Designing a minibinder for bacterial PolC-type DNA polymerase III

Target sequence: MDTTFTAIDFETANPQGWSICQVGLVRYEAGVIVKEINFLVQPPDNYYWSNFIAIHGITPWHTVEAPVFSNVWAHIEPYIREQIVVAHNGLSFDFPVLTKTLTYYSIEAPDYVKKDTCRIYKKNLAALCTMHNIPLNHHDALSDARACGELYLRYLRGG

Starting binder: DENREKLIKAKEKLFEALWDGDGDKEEMIKVLEVVKEILKEMKEENKDNPKKVKELEELIELVDDIIENLKNDDDFFDFKIYLLYRGLEAIASQ

Predicted complex (target, then binder):
């Protein structure tokens, strides 16, 4: 099994699929973490629903000086283009969100191989982290991405 | 709280829809209408808490948006179902 892959998680500000406000990314090469990224992102119009703020704690004040996604993309694209990319609920959320965000900024989406730990394990991330004794600060993008990457690595090693 | 219990049950049905993909639009609309009525009742129960009222109003708006997408035969509501599931989880755990 190939243990070179990228785990991602996005937080969004509102129901629009292009409203990313945090990027968490963990790069694994040969089963070892070689890069971690945790960027705040200013969503379009810096617009947030109160419900989303209540979930992840990110507010317009946190992102008022943050770069927009088009400025962040160059930093994460090398870990996505033609890579195995894994996200928990990624087929339902993170991968469509990435596509919608790239389209919003007129950026051509790259090809990559999509893996979804929720389709593999059929449980929510918090439940899996409890079962597997994986540390989790849930709804923090880097923490969620790291947990997802650990779950995927365990699956590859015989699960 | 009885409304939290009802919400938890509805949330579980929404989570199953995210990965089953069975596409029973009429059944999903019925679940969403139940969720909407629960959220309206919770809004009235919390009418003295403007922050919580705003959060519940946002979730009701999301429910209406998903129902409209389903009625118009839009391809794409899976990520909105995920967003609603997450929002209901947060409300139920408060």

All structures and binding outcomes here are computational predictions, and none has been measured.

1. What happens when the starting binder takes two mutations in helix 4, F to Y at position 79 and R to F at position 86? Computed binding goes down, so the starting design remains the incumbent, the best so far. Y79 hydrogen bonds to the backbone of target P15 and G17 and reaches V97 and K100. F86, however, gives up arginine's salt bridge to target E11 and its contact with I55. Losing the charge pair may outweigh the gains, though the two mutations are not separated.

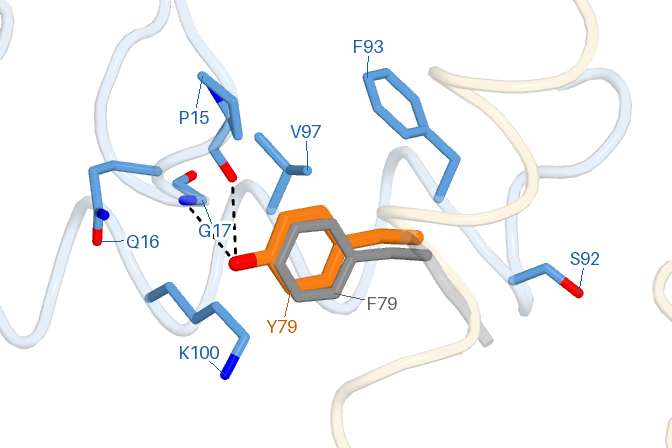
F to Y at position 79, with the old side chain gray, the new one orange, and target residues including P15, G17 and F93 blue. Only one of the repeated predictions is pictured each time, with dashes for its possible hydrogen bonds; only those that persist from model to model count as bonds in the text.

2. How does the binder fare with L to M at position 18, in helix 1, and E to D at position 58, in helix 3? It scores far below the incumbent, and both mutations are dropped. L18 only grazes target S92 and R119, and M18 has no lasting contact. E58 lies against target W49, S50 and N51 and hydrogen bonds to the backbone of the latter two. Aspartate, one carbon shorter, keeps W49 and S50 but loses N51. That shorter reach is a plausible cause, although M18 may share the blame.

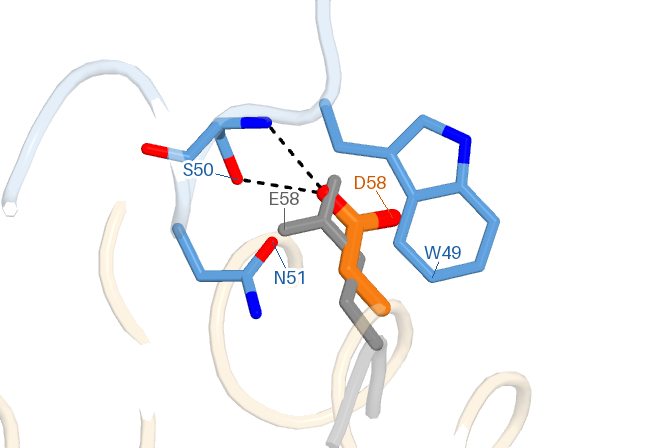
E to D at position 58, with target W49, S50 and N51.

3. What does G to M at position 87, in helix 4, do? It makes a poorer predicted binder and is not kept. Glycine hardly meets target N51 and I55, whereas methionine rests against both and against F52. Meanwhile, binder E58 trades its packing against target N51 for a hydrogen bond. The added bulk may disturb the neighbouring fit, but the contacts do not clearly explain the decline.

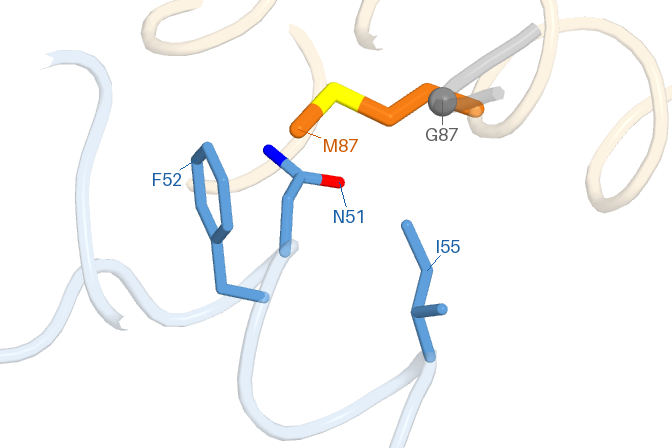
G to M at position 87, beside target N51, F52 and I55.

4. How does F to I at position 79 compare with the incumbent? Computed binding goes up, and this design becomes the new incumbent. Phenylalanine touches target G17 and F93. Isoleucine leaves G17, keeps F93 and adds P96, V97 and K100 along the same target helix, while binder L62 gains contact with target P15. A compact, branched hydrophobic side chain seems to suit this largely nonpolar helical surface better than a flat ring.

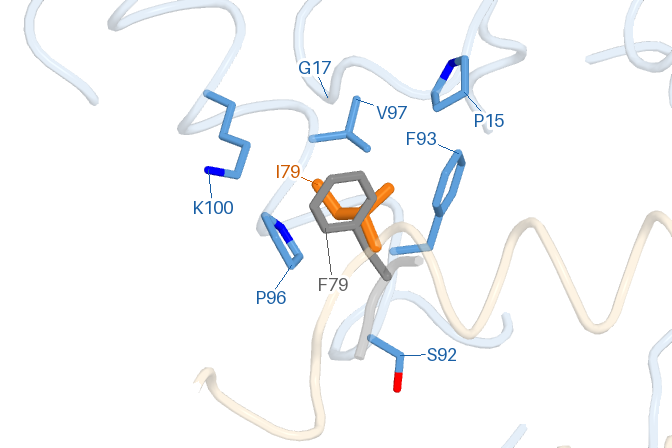
F to I at position 79, with target residues including G17, F93, P96, V97 and K100.

5. What follows from E to L at position 55, in helix 3, together with L to F at position 83, in helix 4? The design is less likely to bind, by the model, and the incumbent stands. L55 keeps glutamate's partners, target S50 and N51, and adds a backbone hydrogen bond to N51. F83 meets target P15, F52 and F93, just as leucine does. Elsewhere, binder I79 loses target V97 and binder F15 loses target C118. The larger ring may nudge the binder out of place, but this pair alone cannot show which mutation is responsible.

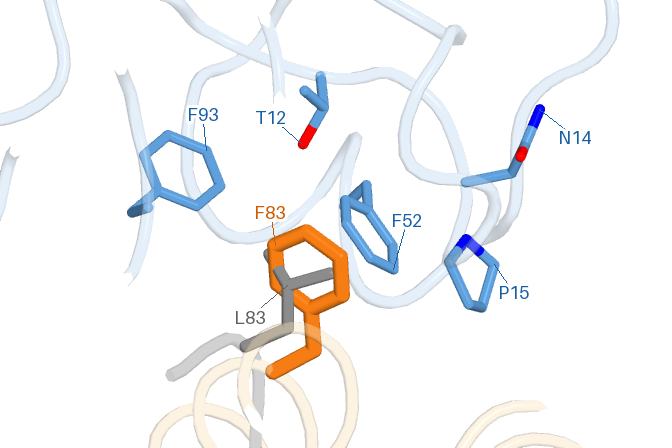
L to F at position 83, among target T12, N14, P15, F52 and F93.

6. What about L to Q at position 83 alone? It scores above the incumbent and replaces it. Glutamine preserves the packing against target P15, F52 and F93, and adds hydrogen bonds to target T12 and the backbone of N14. Binder R86 also switches from resting against target H139 to hydrogen bonding with it. Leucine's contacts make this site look purely hydrophobic, but polar groups lie within reach, and an amide that satisfies them probably accounts for the gain.

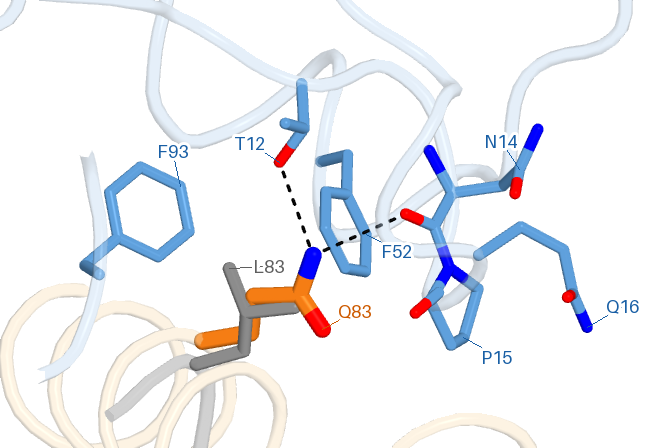
L to Q at position 83, with target residues including T12, N14, P15, F52 and F93.

7. Where does the design land with L to Y at position 59, in helix 3, and R to K at position 86? Computed binding is about the same, so neither mutation is carried forward. Tyrosine touches target N51 as leucine does. Lysine keeps the salt bridge to target E11, loses I55, and leans on H139 without arginine's hydrogen bond. Read alongside step 1, this suggests that positive charge matters more at position 86 than exact shape, though both comparisons include a second mutation.

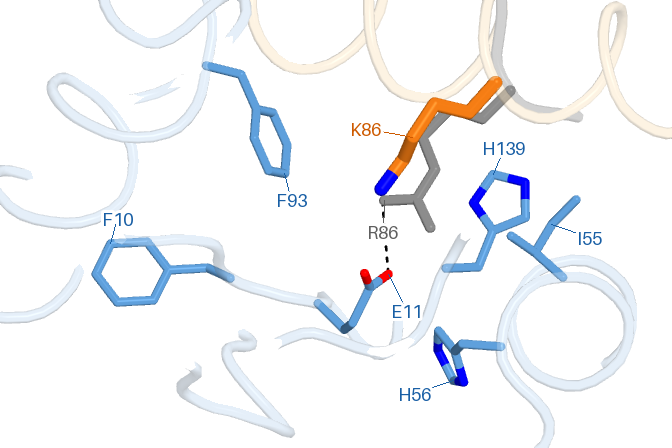
R to K at position 86, with target residues including E11, I55 and H139.

8. What is the effect of W to A at position 19 and D to E at position 20, both in helix 1? The result is a better predicted binder and takes over as incumbent. A19 still touches target K122, and its backbone hydrogen bond moves from target R119 to K122. D20 only brushes target R119, whereas the longer E20 forms a salt bridge with K122. Binder F15 also reaches that lysine, although contacts with target S92 and K100 are lost elsewhere. The new charge pair, the removal of a bulky ring, or both could explain the improvement.

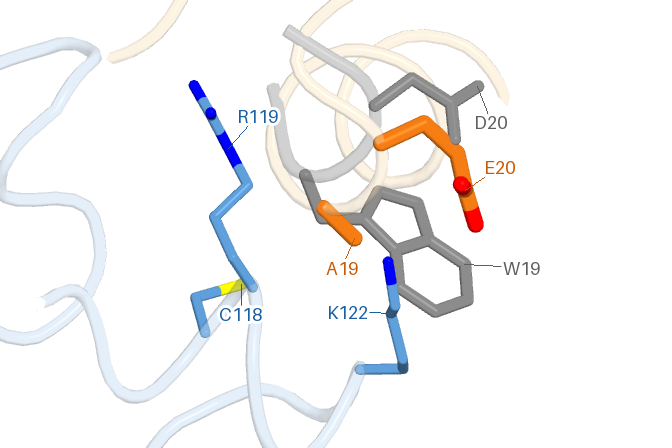
W to A at position 19 and D to E at position 20, with target C118, R119 and K122.

9. How does E to L at position 55 behave on its own? It scores about level with the incumbent, which keeps E55. Either side chain lies against target S50 and N51, and the leucine version adds a backbone hydrogen bond to N51. The negative charge therefore seems dispensable. This also points to F83 as the likelier cause of the decline in step 5, although the surrounding design has since changed.

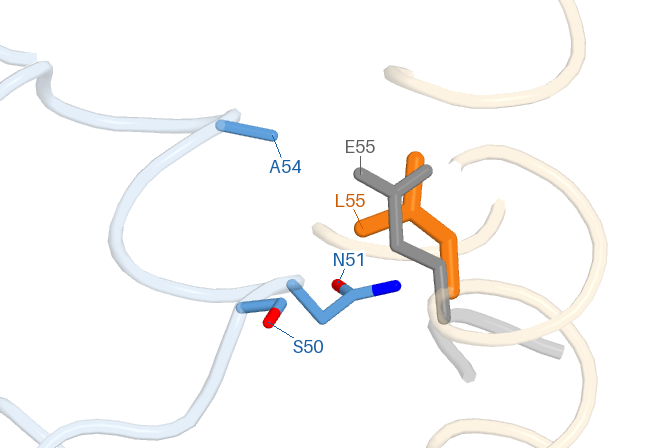
E to L at position 55, beside target S50, N51 and A54.

10. What comes of N to M at position 69, in helix 3? The design is about as likely to bind, by the model, and is set aside. Neither residue makes a stable contact with the target, which probably explains why swapping a polar side chain for a hydrophobic one matters so little. Binder K54 picks up target S50, and binder F76 picks up target P96 and K100, without evident benefit.

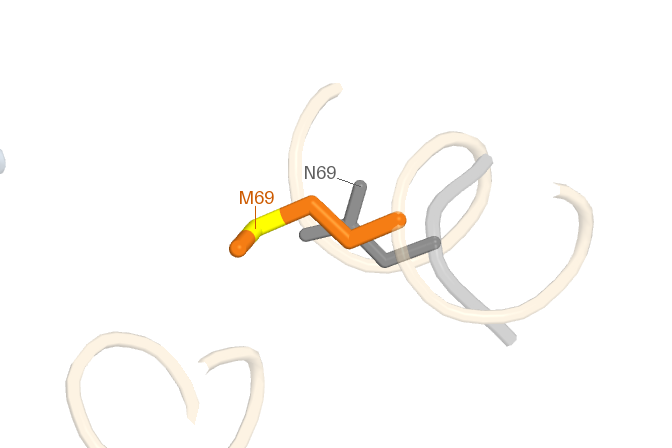
N to M at position 69, with no target residue near enough to be drawn.

11. How does the design respond to D to G at position 78, in the loop before helix 4? Computed binding holds roughly steady, and the incumbent stays. Aspartate and glycine both only skim target S92. Next door, binder I79 gains contact with target G17 and a backbone-to-backbone hydrogen bond with S92, while binder K80 loses target P15. Glycine's flexibility may let the loop settle differently without settling any better.

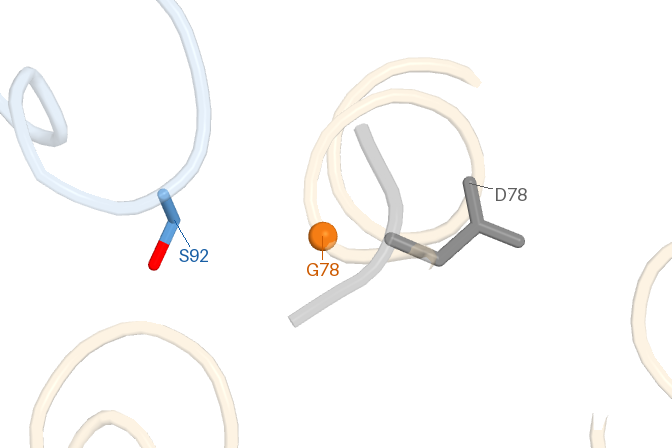
D to G at position 78, next to target S92.

12. What if A to R at position 19 accompanies D to G at position 78? The pair gives a comparable predicted binder and is not adopted. R19 lies against target C118 as well as K122, and its backbone hydrogen bond goes to R119, while G78 still hardly reaches target S92. Binder L18 shifts from target R119 to S92, and binder E20 loses its salt bridge to target K122. Either the new contacts compensate, or that bridge is not essential to the gain in step 8.

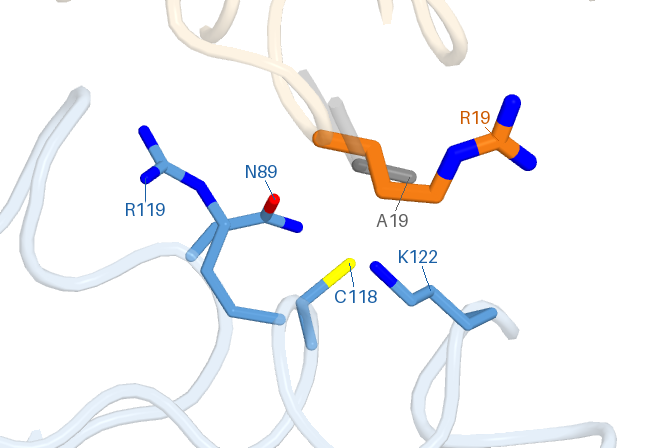
A to R at position 19, with target N89, C118, R119 and K122.

13. How does A to Y at position 90, in helix 4, combine with D to G at position 78? The design scores about even with the incumbent, so both mutations are left behind. Alanine scarcely reaches target I55, whereas tyrosine covers both A54 and I55. G78 again stays at the fringe of target S92. The ring's extra contact brings no clear return, perhaps because it lies at the edge of the interface.

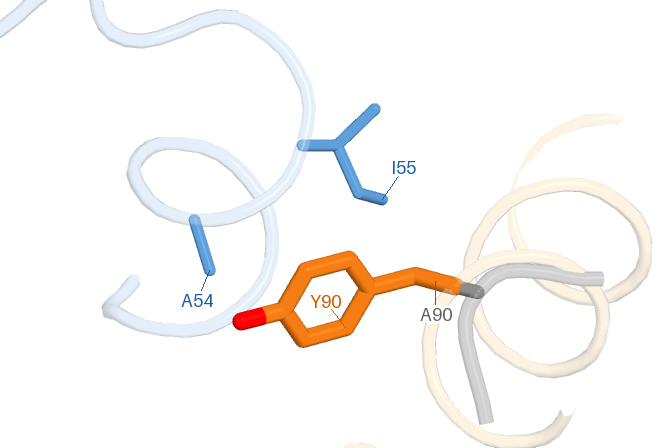
A to Y at position 90, beside target A54 and I55.

14. What results from pairing G to M at position 87 with A to Y at position 90? Computed binding is essentially unchanged, and the incumbent is retained. The two small residues only graze target I55, while M87 meets N51, F52 and I55, and Y90 meets A54 and I55. Methionine has the same partners as in step 3, yet this time there is no decline. Y90 or the mutations adopted since may offset its cost, but the contacts do not say which.

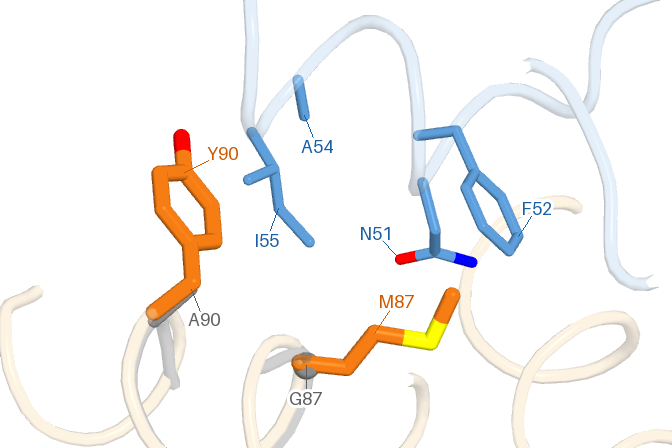
G to M at position 87 and A to Y at position 90, with target N51, F52, A54 and I55.

15. What do R to K at position 4, in helix 1, and F to I at position 77, in the loop before helix 4, do together? They leave the design about equally likely to bind, by the model, and are not kept. Position 4 stays positively charged and has no persistent target contact either way. F77 lightly touches target S92 and R119, while I77 sits more firmly on S92, and binder K80 loses target P15. These look like peripheral changes with little net effect.

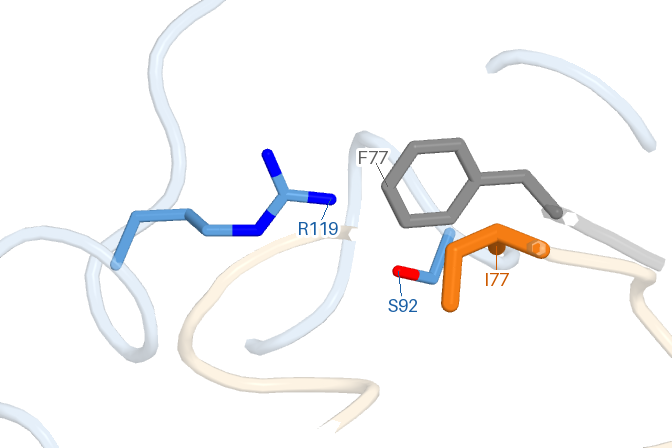
F to I at position 77, with target S92 and R119.

The best design overall is the incumbent from step 8, a far better predicted binder than the start, with a confidently modelled interface. It carries W to A at position 19, D to E at position 20, F to I at position 79 and L to Q at position 83.

Final binder: DENREKLIKAKEKLFEALAEGDGDKEEMIKVLEVVKEILKEMKEENKDNPKKVKELEELIELVDDIIENLKNDDDFFDIKIYQLYRGLEAIASQ

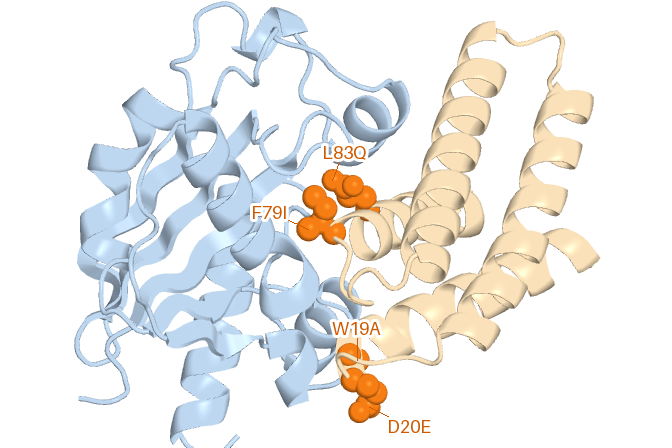
The whole final complex, with the target pale blue, the binder pale orange, and side chains that differ from the start as orange spheres.

Against this target, the predictions favor a helix 4 that combines compact packing with well-placed polar groups. The clearest preferences, each shown by a single mutation, are a branched hydrophobic residue at position 79, against target F93, P96 and V97, and glutamine at position 83, which fits among target P15, F52 and F93 while hydrogen bonding to T12. Paired mutations also suggest keeping a positive charge at position 86 for target E11 and the full length of glutamate at position 58 for the backbone of target S50 and N51. In helix 1, the favored combination is A19 with E20, which join binder F15 around target K122.

The predictions argue against the changes that accompany lower computed binding: aspartate at position 58 with methionine at 18, phenylalanine at 83 or 86 in the pairs tried, and methionine at 87, which is neutral at best. Mutations at positions 55, 69, 78 and 90 offer no clear advantage, even when they add contacts. The model rewards side chains whose shape and chemistry match their site more reliably than those that simply touch more of the target.